# Fitting a helical minibinder to a mycobacterial glycosyl transferase family protein

The starting design is a 75-residue minibinder with three helices, modelled against a Mycobacterium protein that contains a glycosyl transferase family 28 C-terminal domain.

Target sequence: MIFVIMGMEVHPFDRLAHAVDELARTGAVEDDFFVQLGTCKYEPRYARFERFLSFGDLCEQIRRASVVVTHAGAGSALSCIEQGKHPVIVPRRSSLGEHVDEHQLPFAEKLEAGGLATVAREMEELPAAIDATRSMSAPPDALGRARELTEWLETYWQGLGAGRSKGRRGLRALSPRHR

Starting binder: MSKEEEALKAILFYFLAMMVIGGPLSKEELRKFAEEYLEENGVELSEEMEERLDELIDLIYELLEENGYSEDSFF

Here is the predicted structure of the unmutated complex.
């Protein structure tokens, strides 16, 4: 199954909804579509959809998917990578009157440059991007450095009042200077 | 652990992942991300936890400065 994530918070992403439903209609790519549709005004006629999923249900669909197609939200893309998927990221375009967070596309491009995602900038690229990513996955430790830093900061933050004080020495060992 | 604490931990993790992969971000970008995350997950922070979020943001940038990074060097 190909899982499509439109996001929850944003002005409708009808351009992607239409493109996905056309692929479902023509059978241009293998596997069926399941769309988290969000606030899109267009309701797919051929792709299955739900408007809203709990976080747990969203994660289950990512895990089950052969390919994940997602909007360019950093949280959504990182959730895919955390679960071992190589997402296809489809950015919104300000030139088309779509509301755009200016930080999303640069981040998506860095994920692509690092081999963690594929950015489909035009809807015509979407079938080839889906087919190319079927055999791709994120490395198990793709976010390992971020995980280590998080655990260290949690210990430091909690350790200001707790008995687990390994703090300052561990902080230096995990600093970005040791890249 | 409370829902507020879980949300702050998740914000911390995704923010650090964005910085490790994408390079440094401003405090304003982190606050915007945190607000969006809290809204999407239906979490409201108490005044105490809002102060803790601000302290977390400041701590991250103190650590970056200690290691040769600054807000100005991110631009």
């Amino acid at each position: 199954m190909i899982f499509v994530i439109m996001g929850m918070e944003v002005h409708p992403f009808d351009r992607l909804a239409h493109a996905v439903d056309e692929l479902a209609r023509t059978g241009a790519v293998e596997d069926d579509f399941f769309v988290q549709l969000g606030t899109c005004k267009y309701e797919p006629r051929y792709a299955r959809f739900e408007r809203f999923l709990s976080f747990g249900d969203l994660c289950e669909q990512i895990r089950r998917a052969s390919v994940v197609v997602t909007h360019a939200g950093a949280g959504s893309a990182l959730s895919c990578i955390e679960q071992g998927k190589h997402p296809v990221i489809v950015p919104r375009r300000s030139s088309l009157g779509e509301h755009v967070d200016e930080h999303q596309l640069p981040f998506a491009e860095k994920l692509e440059a690092g081999g963690l995602a594929t950015v489909a900038r035009e809807m015509e690229e979407l079938p080839a991007a889906i087919d190319a990513t079927r055999s791709m996955s994120a490395p198990p430790d793709a976010l390992g450095r971020a995980r280590e830093l998080t655990e260290w900061l949690e210990t430091y933050w909690q350790g200001l009042g707790a008995g687990r004080s390994k703090g300052r020495r561990g902080l230096r060992a995990l600093s970005p200077r040791h890249r | 652990m409370s829902k507020e604490e879980e949300a702050l931990k998740a914000i911390l993790f995704y923010f650090l992942a964005m910085m490790v992969i994408g390079g440094p971000l401003s405090k304003e970008e982190l606050r915007k991300f945190a607000e969006e995350y809290l809204e999407e997950n239906g979490v409201e922070l108490s005044e105490e936890m809002e102060e803790r979020l601000d302290e977390l943001i400041d701590l991250i940038y103190e650590l970056l400065e200690e290691n040769g990074y600054s807000e100005d060097s991110f631009f």

Helix 1 supplies most of the interface. Binder L12, F13 and L16 lie along the target helix spanning L143 to L153, while binder A17, M18 and I21 meet target A74, L78, F107 and L111. Helix 2 reaches target H103, and helix 3 rests against target Y156, W157 and L171.

All structures and binding effects here are computed estimates that only experiments could confirm. Each step mutates the current lead, the best binder so far. Residues belong to the binder unless marked as the target's.

## Helix 1 and the surface around target L78

Step 1 makes K9H, A17E, E66R and Y69Q. K9 forms a salt bridge with target E154, A17 sits against target L78, Y69 touches target P176, and E66 has no steady partner. The modelled interface deteriorates. The variant has no reliable pose, but placing a charge against a leucine is one plausible cost.

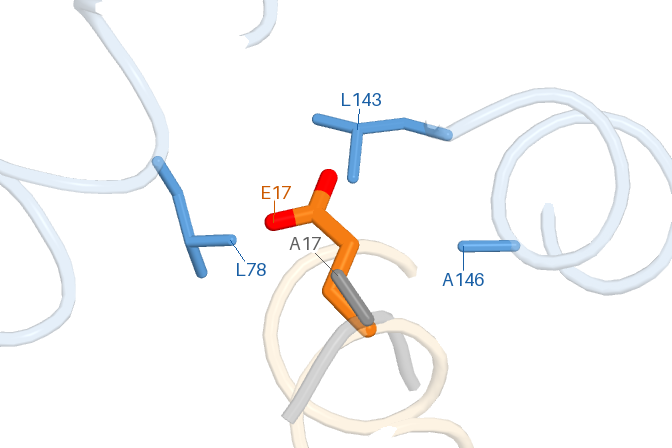
A17E, laid onto the earlier design's pose, with the old side chain gray, the new one orange and target L78, L143 and A146 blue. Each close-up shows one of several predicted models, with close polar atoms joined by dashes; some don't hold up in repeat predictions, and the text doesn't count them.

Step 2 pairs Y14V with M18W. Y14 rests on target L78 and hydrogen-bonds to target S79, while M18 contacts target A74 and F107. Here the modelled interface deteriorates sharply, leaving the binder's placement uncertain. A rigid tryptophan may not fit where flexible methionine does, and valine is a poor helix former.

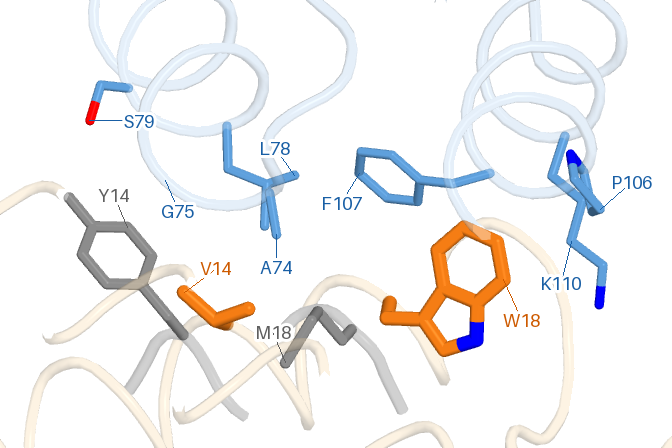
M18W and Y14V near target A74, L78, S79 and F107.

## Around target F107 and L153

Step 3 combines G22Q, E29Y, E40N and L63F. The G22 backbone hydrogen-bonds to target K110, and E29 to target H103. E40 sits near the like charge of target E9, and L63 touches target W152, L153 and L171. The modelled interface improves, and this variant replaces the starting design as the current lead.

Q22 now meets target F107, Y29 target H103, N40 target M8, and F63 target L171. Elsewhere, L12 gains target E154 and L56 gains target W157. Replacing glycine may steady helix 1 while adding contact, though no single mutation can claim the gain.

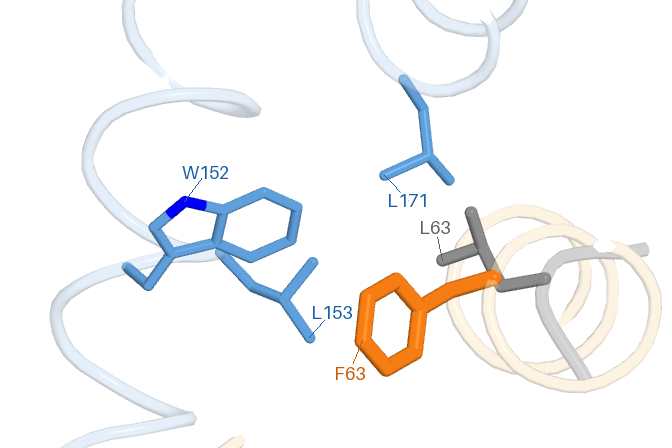
L63F beside target W152, L153 and L171.

Step 4 tries I21W and Y37I. I21 nestles against target F107 and L111, whereas Y37 only grazes target F55. The result is a large deterioration in the modelled interface, with no dependable pose. Tryptophan may be too big for the hydrophobic patch that isoleucine covers.

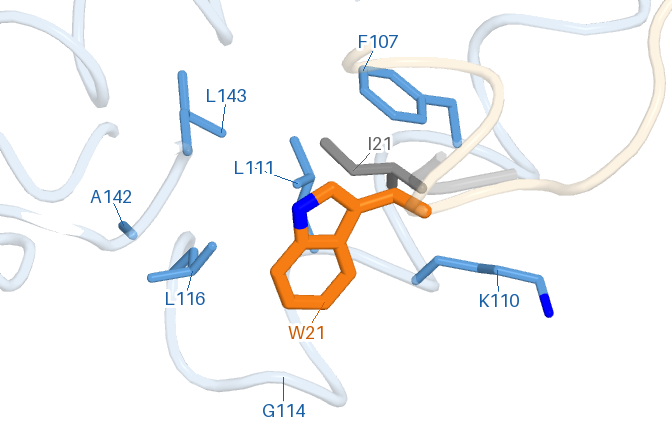
I21W among target F107, K110, L111 and L116.

In step 5, the mutations are K9N, L16F, A17F and E66W. K9 and E66 form salt bridges with target E154 and R172, respectively. L16 lies on target L149, T150 and L153, and A17 on target L78. The modelled interface deteriorates severely, and no clear pose emerges. Two new rings could crowd the face of helix 1, and neither salt bridge can survive the loss of charge.

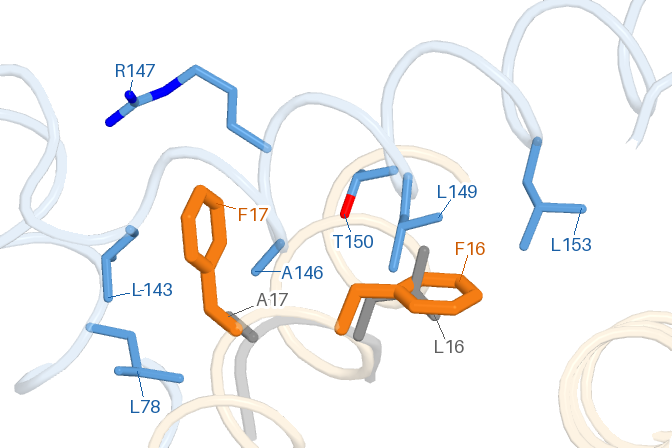
L16F and A17F facing target L78, A146, L149 and L153.

## Helix 3, the tail and the rim of the interface

Step 6 introduces L25N, R52V, E65D and F75E. L25 brushes target H103, R52 brushes target W157, E65 has no regular contact, and F75 leans on target L149. The modelled interface deteriorates.

The binder shifts, bringing V52 to target G170 and L174, while E75 loses touch with the target. New polar contacts form with target E82 and D101, but the K9 salt bridge breaks. Losing that bridge and the tail's hydrophobic contact may outweigh the additions.

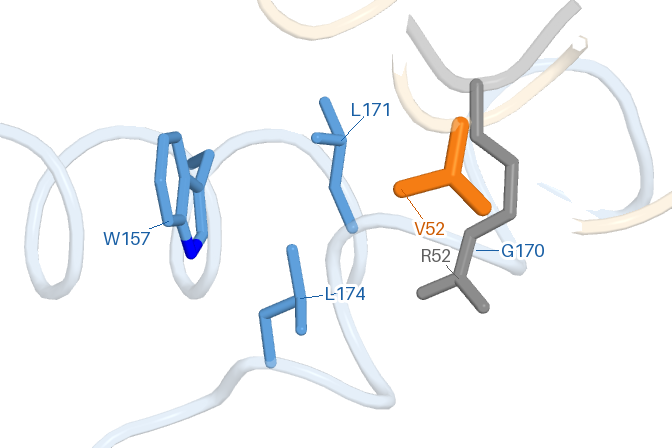
R52V with target W157, G170, L171 and L174.

Step 7 makes Q22Y, E62R, E65K and F75M. Q22 contacts target F107, E62 pairs with target R168, E65 is unengaged, and F75 touches target L149. This set leads to a deterioration of the modelled interface. Y22 spreads across target P106, F107 and K110, but none of the other new residues holds a contact. Replacing acids with bases near a target arginine is a likely penalty.

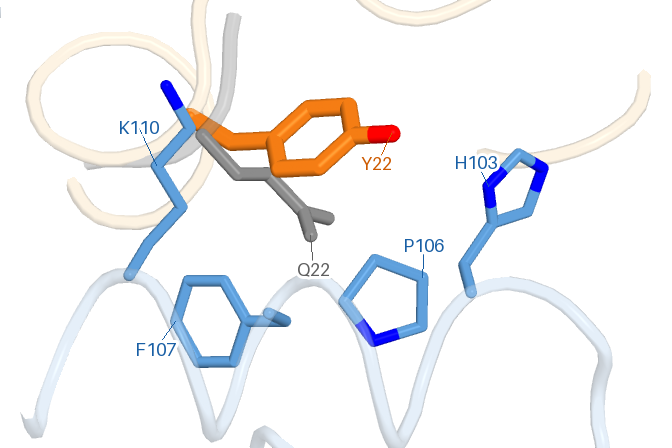
Q22Y next to target H103, P106, F107 and K110.

## Along the target helix from A146 to W157

Step 8 couples L16P with F75M. Both original residues touch target L149, and L16 also reaches target T150 and L153. The modelled interface deteriorates. P16 keeps only target L149, M75 has no lasting contact, and the K9 salt bridge disappears. Proline lacks the backbone hydrogen that a helix uses for bonding, so it may distort helix 1.

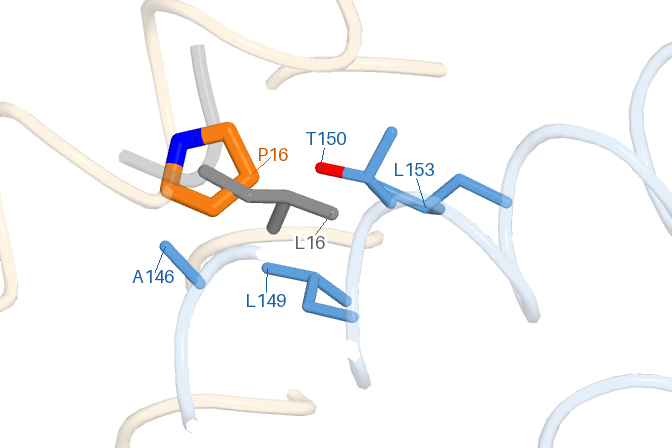
L16P opposite target A146, L149, T150 and L153.

Step 9 brings A17L, E51Y, E62Y and E66N. A17 adjoins target L78, E51 has no steady partner, and E62 and E66 pair with target R168 and R172, respectively. The modelled interface deteriorates greatly, and the binder cannot be placed with confidence. Every larger residue tried at position 17 has come with a setback, suggesting tight space, although removing the acids could also matter.

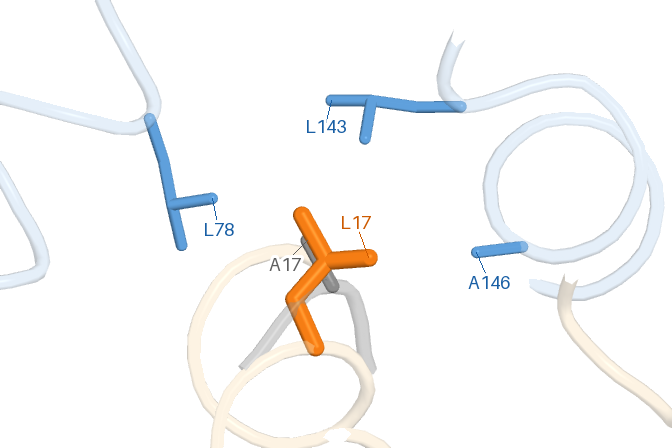
A17L near target L78, L143 and A146.

Step 10 tests L16S and L59M. L16 lies against target L149, T150 and L153, and L59 against target Y156 and L171. The modelled interface improves, and both mutations enter the current lead.

In a shifted pose, S16 touches target A146, L149 and T150 and hydrogen-bonds to that threonine. M59 stretches over target L153, Y156, W157 and L160. The smaller residue may let helix 1 settle while methionine adapts to a broad hydrophobic surface.

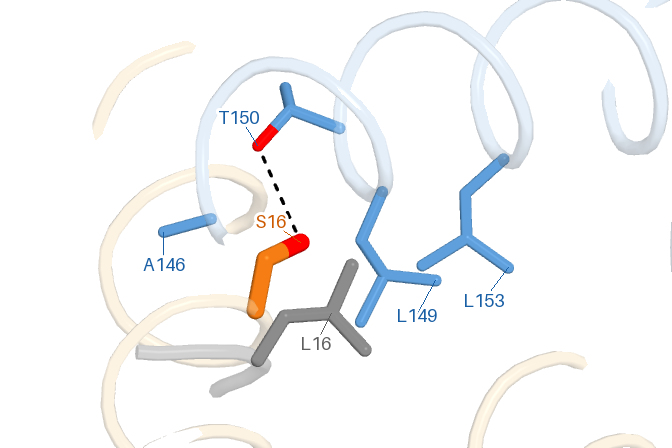
L16S with target A146, L149, T150 and L153.

Step 11 is a single mutation, L56M, at a residue resting on target W157. With it the modelled interface improves, so M56 is carried forward. It contacts the same tryptophan, while F63 and E66 pick up target Y156 and R52 lets go of target W157. The gain belongs to this mutation, perhaps because a flexible, sulfur-containing chain fits the aromatic ring better than branched leucine.

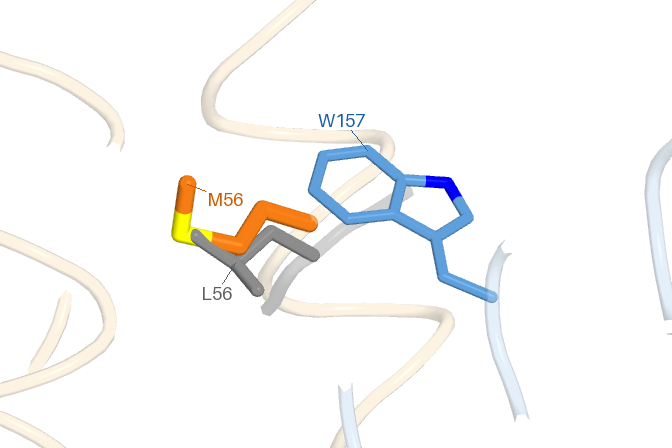
L56M beside target W157.

Step 12 combines S16M, Y29T, I60W and Y69M. S16 sits by target A146, L149 and T150, Y29 on target H103, I60 on target L153, and Y69 on target P176. A steep deterioration of the modelled interface follows. There is no trustworthy pose to inspect, but extra bulk at positions 16 and 60 could obstruct the same target helix.

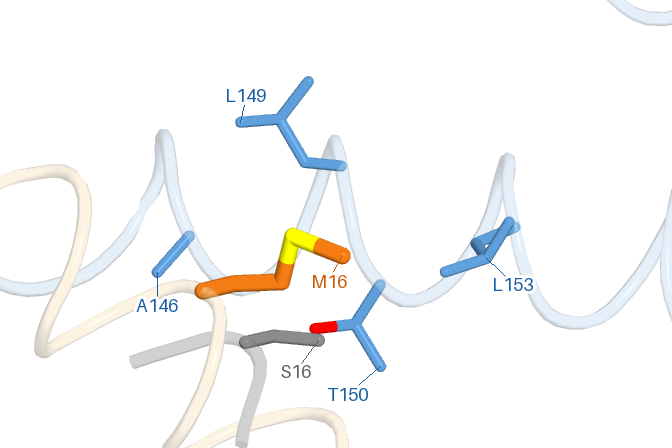
S16M facing target A146, L149, T150 and L153.

## The binder's outer surface and polar edges

Step 13 makes E39K and D72E, at positions with no consistent target contact. The modelled interface is essentially unchanged, and the current lead stays. Neither new residue engages the target, which probably explains why even a charge reversal matters so little.

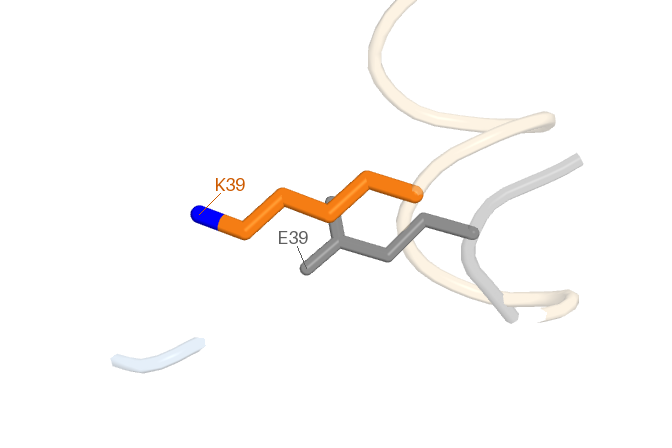
E39K, with no target residue close enough to be drawn.

Step 14 tries K9G, Q22Y, E55N and Y69E. K9 now only skims target E154, while Q22 touches target F107, E55 target W157, and Y69 target P176. Overall, the modelled interface deteriorates.

Y22 hydrogen-bonds to target H103 and covers target P106, F107 and K110, but the other mutated positions lose their contacts. Those losses, along with a helix-loosening glycine, may outweigh anything the tyrosine offers.

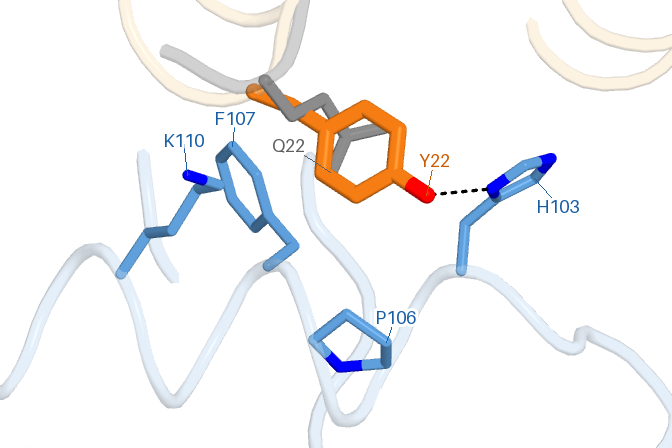
Q22Y among target H103, P106, F107 and K110.

## The patch at target A146 and its flanks

Step 15 introduces F13W, Y14L, S16V and E62A. F13 contacts target E82, L143, A146 and R147. Y14 lies on target L78 and hydrogen-bonds to target S79, S16 hydrogen-bonds to target T150, and E62 grazes target Y156 and L160. The modelled interface improves, making this the current lead.

W13 keeps the phenylalanine's partners and adds target T150, and V16 fits against target A146 and L149. L14 and A62 make only light contact, while K9 regains its salt bridge. The broader ring and compact valine may together compensate for the lost hydrogen bonds.

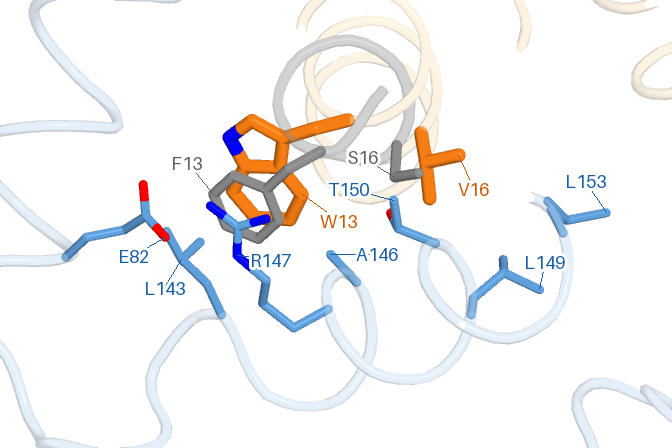
F13W and S16V with target E82, L143, A146, R147, L149 and T150.

Step 16 restores a starting residue through N40E, where the asparagine touches target M8 and E9. The modelled interface holds about level, and the current lead keeps N40. E40 retains both contacts despite the neighbouring like charge, suggesting that relief of this repulsion was not the main benefit in step 3.

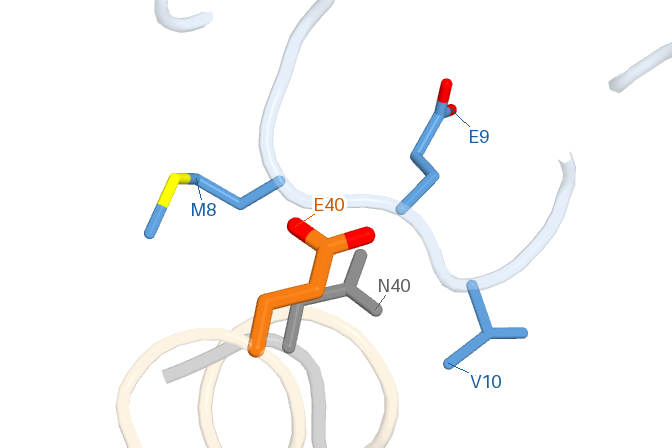
N40E beside target M8, E9 and V10.

Step 17 makes V20I, N40E, F63S and N67L. V20 touches target A146, N40 target M8 and E9, and F63 target L149, L153 and L171, while N67 just reaches target S175. The modelled interface deteriorates.

I20 adds target L149 and L67 settles on target S175, but S63 keeps only a faint contact with target L153. Since N40E alone makes little difference, losing the phenylalanine's hydrophobic surface is a likely cause.

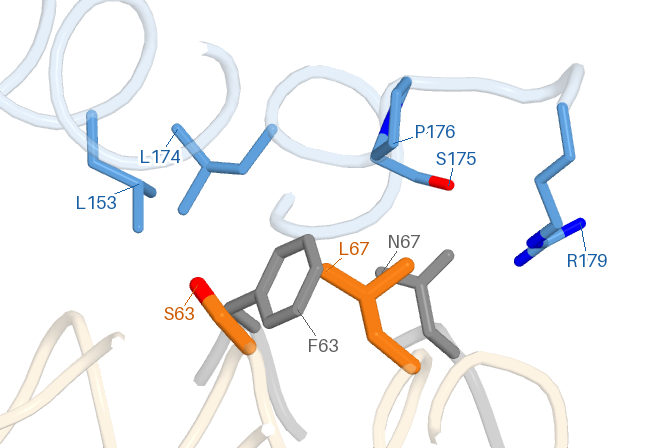
N67L and F63S near target L153, L174 and S175, with the old binder laid onto the new pose.

Step 18 combines K9A, W13F, M56V and M59K. K9 pairs with target E154, and W13 spans the patch around target A146. Both methionines touch target W157, with M59 also reaching target L153 and Y156. The modelled interface deteriorates dramatically.

A9 loses the salt bridge, F13 misses target L143, V56 hardly reaches target W157, and K59 retains only that tryptophan. The bridge from E66 to target R172 also breaks. Thinner hydrophobic packing and lost charge pairs probably act together.

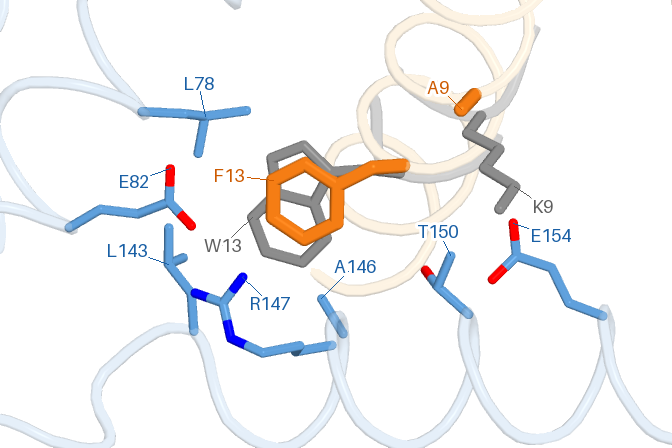
W13F and K9A with target E82, L143, A146, R147, T150 and E154.

## The interface as a whole

The best design comes from step 15 and builds on steps 3, 10 and 11. It carries F13W, Y14L, L16V, G22Q, E29Y, E40N, L56M, L59M, E62A and L63F. Its modelled interface is confidently predicted and greatly improved over the start.

Final binder: MSKEEEALKAILWLFVAMMVIQGPLSKEYLRKFAEEYLENNGVELSEEMEERLDEMIDMIYAFLEENGYSEDSFF

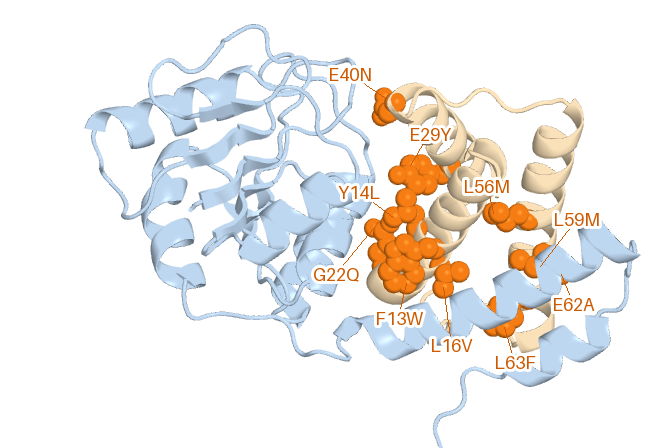
The final complex, with the target pale blue, the binder pale orange and side chains that differ from the start as orange spheres.

On helix 1, the predictions favor a hydrophobic face with carefully graded sizes. That means a large aromatic at position 13 against target L143 to T150, a compact residue such as valine at 16, and alanine at 17 beside target L78. M18, I21 and Q22 cover target F107.

On helix 3, they favor methionines at 56 and 59 around target W157, and a substantial hydrophobic residue at 63 against target L149, L153 and L171. At the edges, the favored design keeps K9 opposite target E154, E66 by target R168 and R172, Y29 on target H103, and F75 on target L149. Positions 39, 40 and 72 appear tolerant of the changes tried.

The predictions disfavor variants with added bulk at 17, 18 or 21, a large side chain or proline at 16, polar replacements at 59, 63 or 75, or the loss of lysine at 9. Most of these preferences are inferred from grouped mutations, and L56M is the only predicted gain shown in isolation.